# Side-chain changes in a minibinder against a thioesterase-like protein

The target is a fluoroacetyl-CoA-specific thioesterase-like domain-containing protein.

Target sequence: MSLEIGTKATIDYKVLNKDLAANLQISKDDAFPEVFATARMVALMECSAAKMMLPLLKDGELSVGVEVNIKHLAPTLEGDTAISTATFVGMEGKLFKFEIEVVDSGGVIGNGTHTRAIVSNERLMNGAKKRVEK

Starting binder sequence: SIEDEVLEEVAFDAGGVRITISIAIRRDLDDGDEDDLELVFAVSVPPADPDDTDEPTTRVEQVVPANAPPAEQRRLLRRALAQADAFVRVALQ

Computed backbone of the complex, before any changes:
Amino acid sequence: MSLEIGTKATIDYKVLNKDLAANLQISKDDAFPEVFATARMVALMECSAAKMMLPLLKDGELSVGVEVNIKHLAPTLEGDTAISTATFVGMEGKLFKFEIEVVDSGGVIGNGTHTRAIVSNERLMNGAKKRVEK
Amino acid sequence: SIEDEVLEEVAFDAGGVRITISIAIRRDLDDGDEDDLELVFAVSVPPADPDDTDEPTTRVEQVVPANAPPAEQRRLLRRALAQADAFVRVALQ
């Protein structure tokens, strides 16, 4: 099975407390607003593309993100719904290319491009371990 | 503007998941060319409990243009049905 150019996958996601930038601190003195975090919007965007790819995966395979190139254009409060729509736009070699738009109740909040690859989970995990072994 | 007119919609519950399959006619109301109609085949998996904040709604759609040759329309429809079946199987896991 392959994807047709123009196929769309949409995820309606309610923004939770865990998704707020204020709760994604790396350093204890980081101070971010109580709005939908860009990192969580990117996760949602990846999930909409990955959802479209699920039927393509063989046993032991997963899709992984390779490139994310996006803009976050408007803030979204906790409790609002962020709707991510990924559109498949073609292949670059073995990579699947997507254009993704995210909207909330007020309109467009982000958009951009994303590429994903199909990988063997076992080979990916073994390679990650080998990278740090001496 | 883009307008979808739903022709048929079937919803069923399986394993606590409500699945909706729909067929619609899509029109671009700002385009004066009525020959640009599209048939939209979609599968939706909304949350079984609409208050469950950890269960997102997912929709996948494919389009079959009305002005495509009949053989191409049949090919696209067969692929849309195969993808819907595959997506439903994944959603029920």

All structures are models, and the effect of each change on binding is calculated, not measured.

## Step 1: p.Gln62Lys

Binder Gln62, in strand 4, hydrogen-bonds to target Thr7. With lysine here, the design underperforms in silico and is not kept. No reliable binding pose emerges, so loss of that hydrogen bond is only a possible explanation.

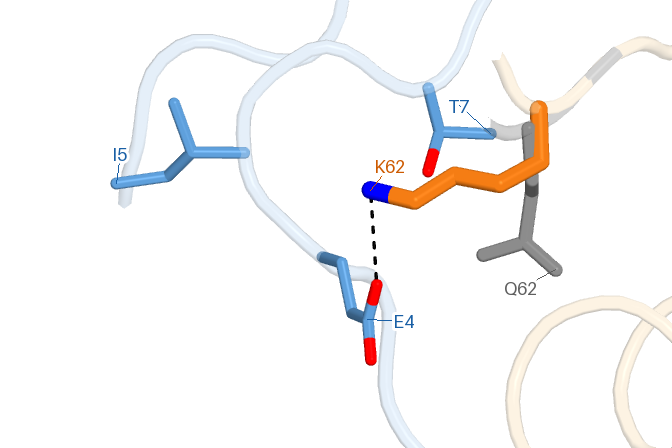
The p.Gln62Lys change near target Glu4, Ile5 and Thr7, with the old side chain gray, the new one orange and target residues blue. In every panel, a dashed line is a polar contact in that particular model; the text goes by what most predictions agree on, which may be fewer bonds.

## Step 2: p.Arg59Leu

Binder Arg59, also in strand 4, pairs with target Thr10 through backbone hydrogen bonding. Computed binding goes down with leucine, and the parent sequence stays. The variant cannot be placed with confidence. Leucine has the same backbone groups, so the recorded pairing does not explain the loss.

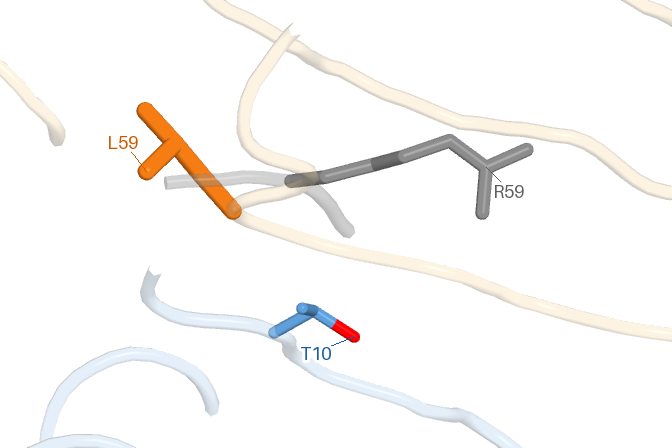
The p.Arg59Leu variant overlaid on the parent pose, beside target Thr10.

## Step 3: p.Arg59Gln

The same binder arginine, paired with target Thr10, now becomes glutamine. This variant underperforms in silico and is dropped. Its pose is again uncertain. Since neither a hydrophobic nor a neutral polar residue substitutes, arginine's charge or reach may matter.

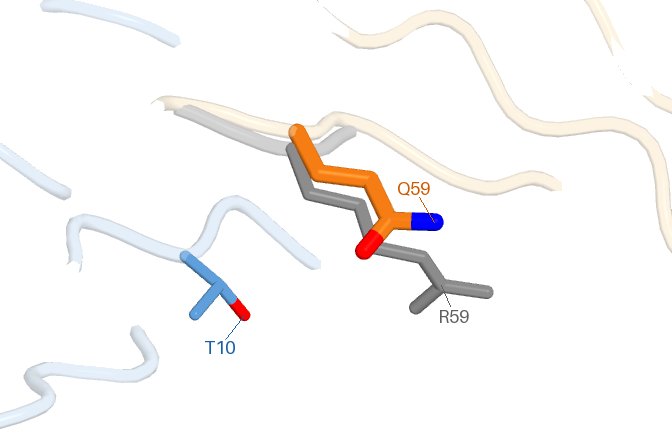
The p.Arg59Gln change beside target Thr10.

## Step 4: p.Gln83Ile

Binder Gln83, in helix 1, hydrogen-bonds to the backbone of target Ser2. Isoleucine raises computed binding sharply, and the variant becomes the parent sequence.

Ile83 itself only grazes target Pro55. However, binder Ala86 and Phe87 gain packing against target Leu54, while Ala86 leaves target Met1 and binder Glu61 stops packing on target Lys8. A nonpolar side chain probably lets the binder helix settle against the hydrophobic part of the target helix.

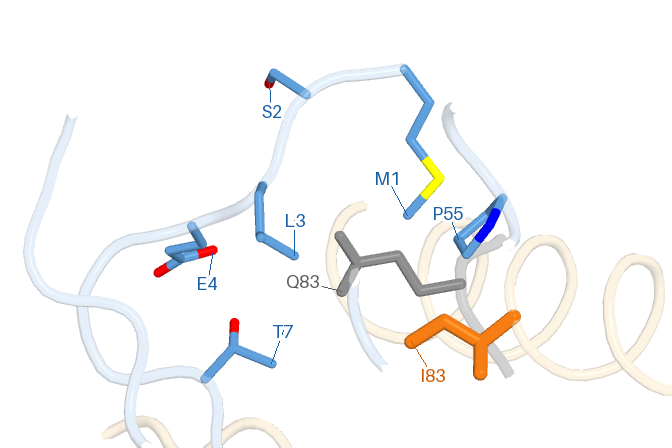
The p.Gln83Ile change amid target Met1 to Glu4, Thr7 and Pro55.

## Step 5: p.Gln62Lys

Lysine is tried again in the new parent, where binder Gln62 packs against target Thr7. Computed binding goes down, so glutamine remains. Lys62 lies against target Glu4, Gly6 and Thr7 but forms no salt bridge with the glutamate. Its charge may be poorly compensated there.

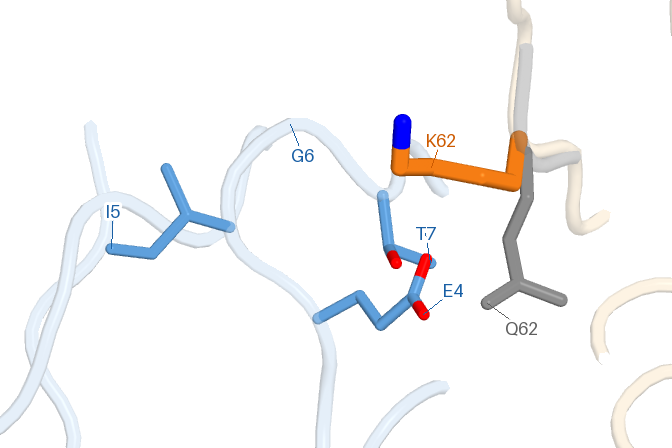
The p.Gln62Lys change alongside target Glu4, Ile5, Gly6 and Thr7.

## Step 6: p.Arg78Glu and p.Arg79Phe

In binder helix 1, Arg78 has no lasting target contact, whereas Arg79 packs on target Glu4 and forms a salt bridge with it. The double variant outperforms the parent in silico, and both changes are carried forward.

Phe79 packs against target Met1, Leu3 and Pro55, while Glu78 just brushes Met1. Binder Ala82 and Ile83 now pack on Pro55, although binder Val90 loses target Leu54. Hydrophobic burial plausibly outweighs the lost salt bridge, but neither change is tested alone.

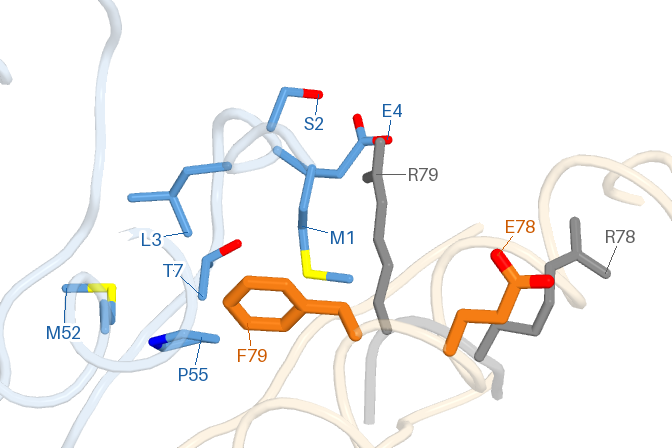
The p.Arg78Glu and p.Arg79Phe changes near target Met1, Leu3, Glu4 and Pro55.

## Step 7: p.Gly32Pro

Gly32 lies in a binder loop with no stable target contact. Proline leaves computed binding essentially unchanged and is not adopted. It makes no steady contact either, and the loop appears to tolerate its rigidity.

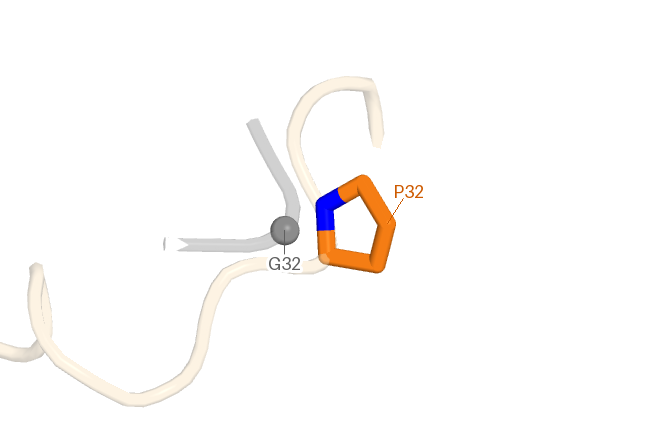
The p.Gly32Pro change, with no target residue close enough to show.

## Step 8: p.Phe79Tyr

Binder Phe79 rests on target Met1, Leu3 and Pro55. Computed binding goes up with tyrosine, which enters the parent sequence.

Tyr79 keeps Leu3 and Pro55, exchanges Met1 for Thr7, and hydrogen-bonds to the backbone of target Met52. The added hydroxyl probably anchors the ring by finding a polar partner within a largely nonpolar patch.

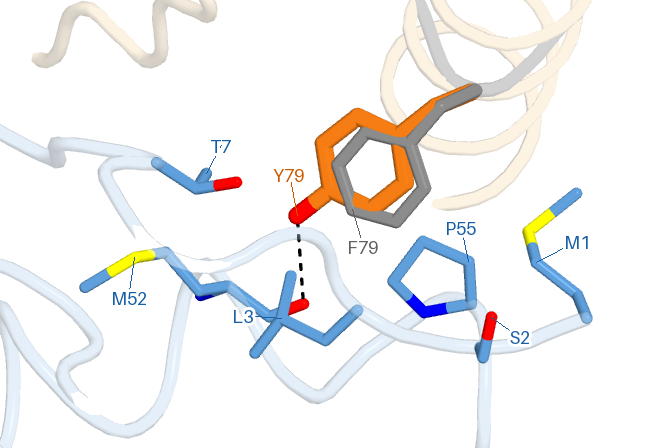
The p.Phe79Tyr change among target Met1, Leu3, Thr7, Met52 and Pro55.

## Step 9: p.Gln62Lys and p.Tyr79Phe

Binder Gln62 now packs on target Glu4 and Thr7 and hydrogen-bonds to Thr7, while binder Tyr79 bonds to the target's Met52 backbone. Replacing both sends computed binding steeply down, and the pair is discarded.

Both hydrogen bonds disappear. Lys62 touches target Glu4, Gly6 and Thr7, and Phe79 touches Met1, Leu3 and Thr7. Target Pro55 loses binder residues 79 and 82 but gains Ala86. Each replacement is the less favored residue in earlier comparisons, so both probably contribute.

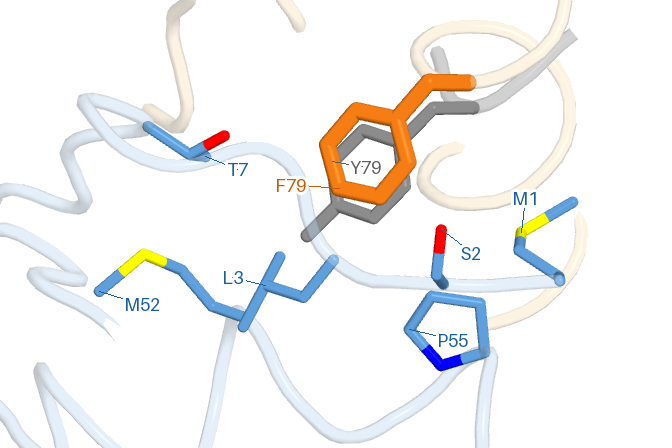
The p.Tyr79Phe change near target Met1, Leu3, Thr7, Met52 and Pro55.

## Step 10: p.Ser44Glu and p.Tyr79Phe

Ser44, in binder strand 3, has no steady target contact; binder Tyr79 packs on target Leu3, Thr7 and Pro55 and bonds to Met52. The combination underperforms in silico, leaving the parent in place.

Glu44 remains off the interface. Phe79 returns to target Met1, Leu3 and Pro55 without the Met52 bond, and binder Thr53 loses its hydrogen bond to target Lys14. The missing hydroxyl is a plausible cause, though Glu44 may share responsibility.

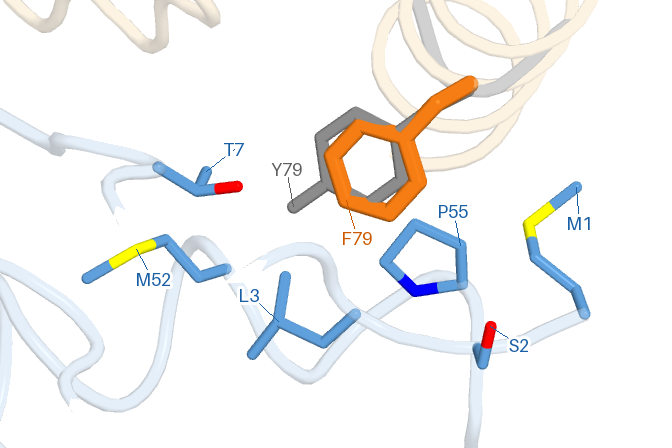
The p.Tyr79Phe change beside target Met1, Leu3, Met52 and Pro55.

## Step 11: p.Leu37Asp and p.Tyr79Phe

Binder Leu37 is a loop residue without a lasting target contact, and binder Tyr79 holds its bond to target Met52. With both replaced, computed binding is about level, and the parent is retained.

Asp37 gains no contact, and Phe79 again packs on target Met1, Leu3 and Pro55 without the hydrogen bond. The contacts do not explain the tie. Aspartate may compensate indirectly, or tyrosine's advantage may be less firm than step 8 suggests.

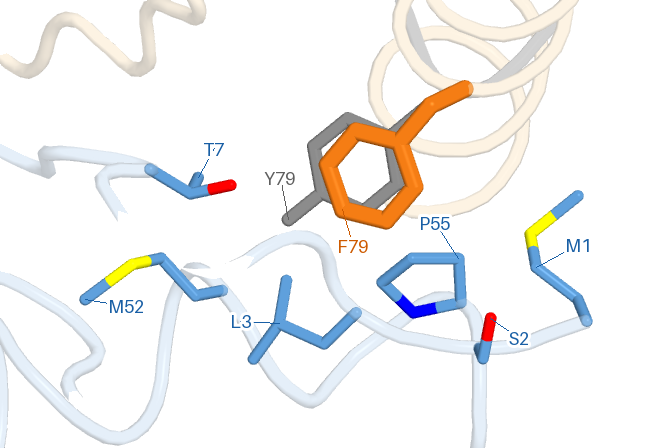
The p.Tyr79Phe change with target Leu3, Thr7, Met52 and Pro55.

## Step 12: p.Gln62Phe

Binder Gln62 contacts target Glu4 and hydrogen-bonds to Thr7. The phenylalanine variant underperforms in silico by a wide margin and is set aside.

Phe62 packs on Thr7 but cannot hydrogen-bond to it. Elsewhere, binder Tyr79 shifts from target Thr7 to Met1, binder Ala82 loses Pro55, and binder Thr53 loses its bond to Lys14, alongside some new packing by binder Leu76 and Ala86. Taken with the lysine results, this suggests that the site suits a neutral polar amide.

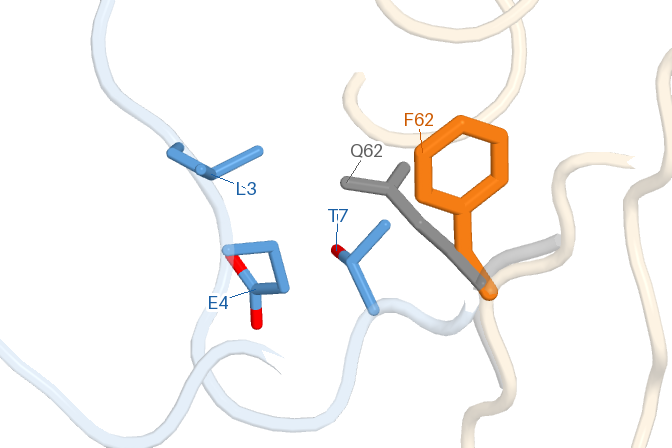
The p.Gln62Phe change near target Leu3, Glu4 and Thr7.

## Step 13: p.Asp36Asn

Asp36, in a binder loop, makes no sustained contact with the target. Asparagine performs much like the parent in silico and is not kept. It also stays clear of the target, so this charge seems unimportant to recognition.

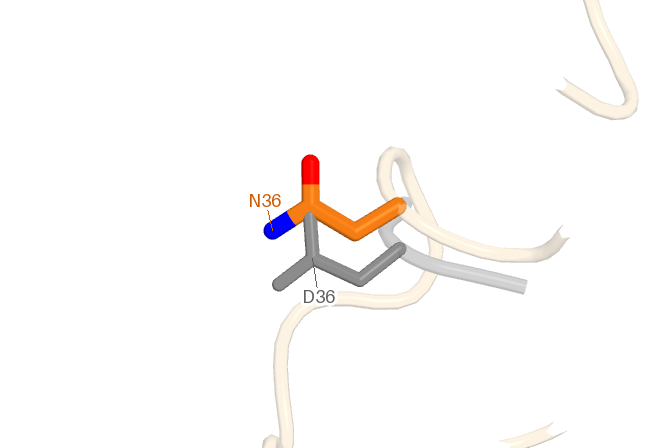
The p.Asp36Asn change, with no target residue near enough to draw.

## Step 14: p.Thr58Phe and p.Ile83Arg

Binder Thr58, in strand 4, packs on target Lys51, and binder Ile83 on target Pro55. Computed binding falls heavily when both change, so the parent stands.

No dependable pose is found. Arginine may bring charge into a nonpolar contact, and phenylalanine may crowd Lys51, but their effects cannot be separated.

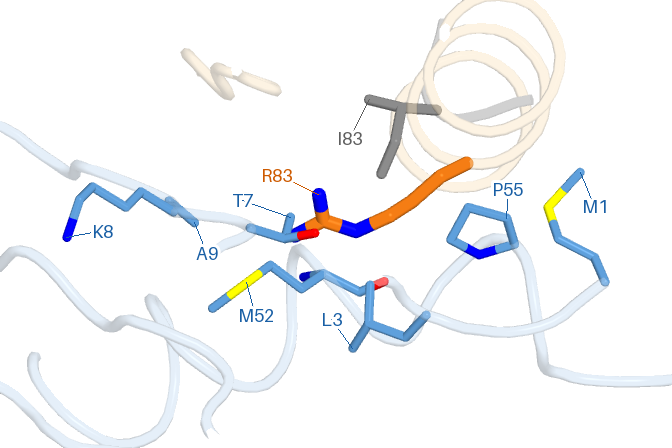
The p.Ile83Arg change overlaid on the parent pose, near target Leu3, Thr7, Met52 and Pro55.

## Step 15: p.Arg74Ala

Arg74 belongs to binder helix 1 but has no persistent target contact. Trimming it to alanine makes little difference to computed binding, and arginine stays. Ala74 likewise finds no partner, consistent with a position outside the interface.

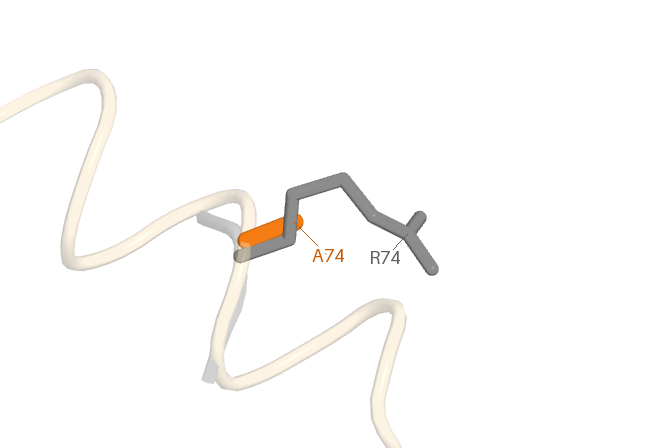
The p.Arg74Ala change, with no target residue within drawing range.

## Step 16: p.Arg59Glu and p.Val60Thr

Binder Arg59 pairs with the backbone of target Thr10, and binder Val60 packs on target Ala9. This variant greatly underperforms in silico and is rejected.

Its pose is unresolved. Glutamate reverses a charge whose removal already lowered computed binding, and could repel target Asp12. Threonine puts a hydroxyl into a nonpolar contact. Either or both may be responsible.

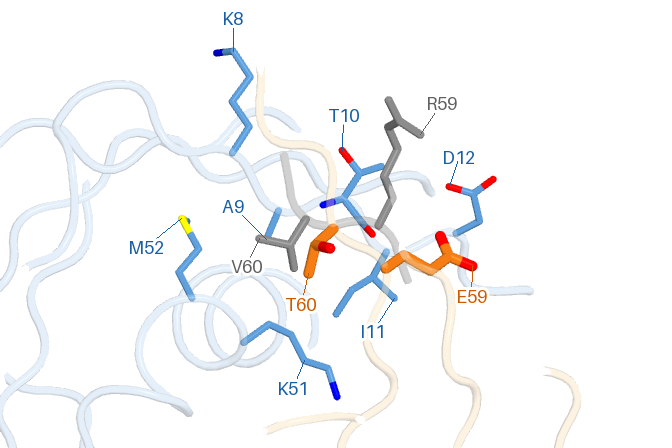
The p.Arg59Glu and p.Val60Thr changes overlaid on the parent pose, along target Lys8 to Asp12.

## Step 17: p.Arg75Gln and p.Glu78Leu

In binder helix 1, Arg75 forms a salt bridge with target Glu4, and Glu78 lightly touches target Met1. Computed binding holds roughly steady, and neither change is adopted.

Gln75 has no stable contact, while Leu78 still only skims Met1. The salt bridge appears dispensable, unless leucine offsets its loss.

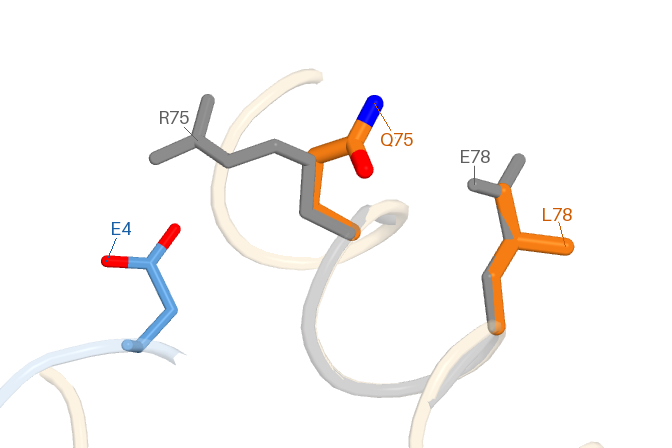
The p.Arg75Gln and p.Glu78Leu changes with target Glu4.

## Step 18: p.Thr57Tyr

Binder Thr57, in strand 4, pairs with the backbone of target Asp12. Tyrosine roughly matches the parent in silico, so threonine is retained. Tyr57 preserves the pairing and adds packing on Asp12, which suggests that the backbone matters more here than the side chain.

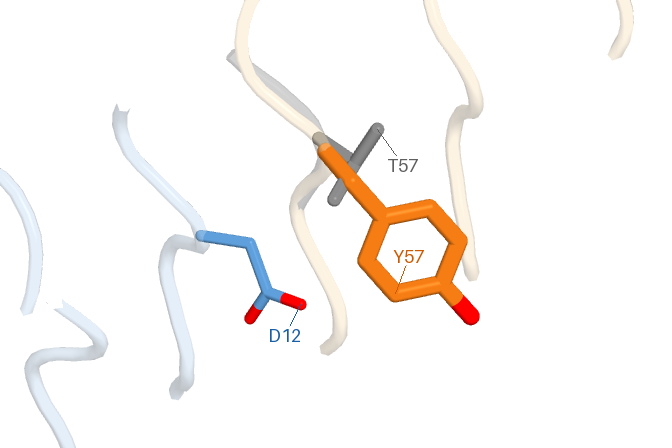
The p.Thr57Tyr change beside target Asp12.

## The resulting design

The best design is the parent established in step 8, carrying p.Arg78Glu, p.Arg79Tyr and p.Gln83Ile. It far outperforms the starting binder in silico, and its interface is predicted with confidence.

Final binder sequence: SIEDEVLEEVAFDAGGVRITISIAIRRDLDDGDEDDLELVFAVSVPPADPDDTDEPTTRVEQVVPANAPPAEQRRLLEYALAIADAFVRVALQ

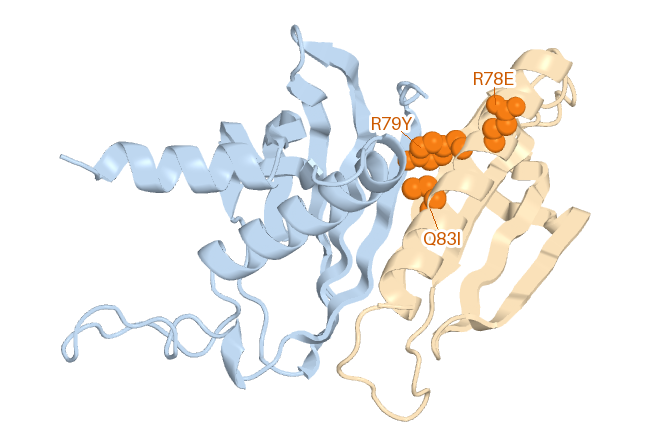
The final complex, with the target pale blue, the binder pale orange and side chains that differ from the start as orange spheres.

## What the predictions favor

The models favor a binder strand paired with the target's strand, with binder residues 57, 59 and 61 bonding to the backbones of target Asp12, Thr10 and Lys8. Position 57 accepts threonine or tyrosine, whereas 59 prefers arginine. Binder Thr58 and Val60 pack on target Lys51 and Ala9, and Gln62 supplies an amide for target Thr7. In the preceding binder loop, Thr53 and Asp54 engage target Lys14.

On the binder helix, the predictions favor nonpolar packing against target Leu3, Leu54 and Pro55. Isoleucine suits position 83, flanked by alanines at 82 and 86. Position 79 suits an aromatic ring, probably best as tyrosine, which also bonds to the backbone of target Met52. Salt bridges to target Glu4 seem less important.

The changes to avoid in the binder are lysine or phenylalanine at 62, loss of Arg59, and the combinations Phe58 with Arg83 and Glu59 with Thr60. Changes away from the interface, as at 32, 36 and 74, offer no clear predicted gain.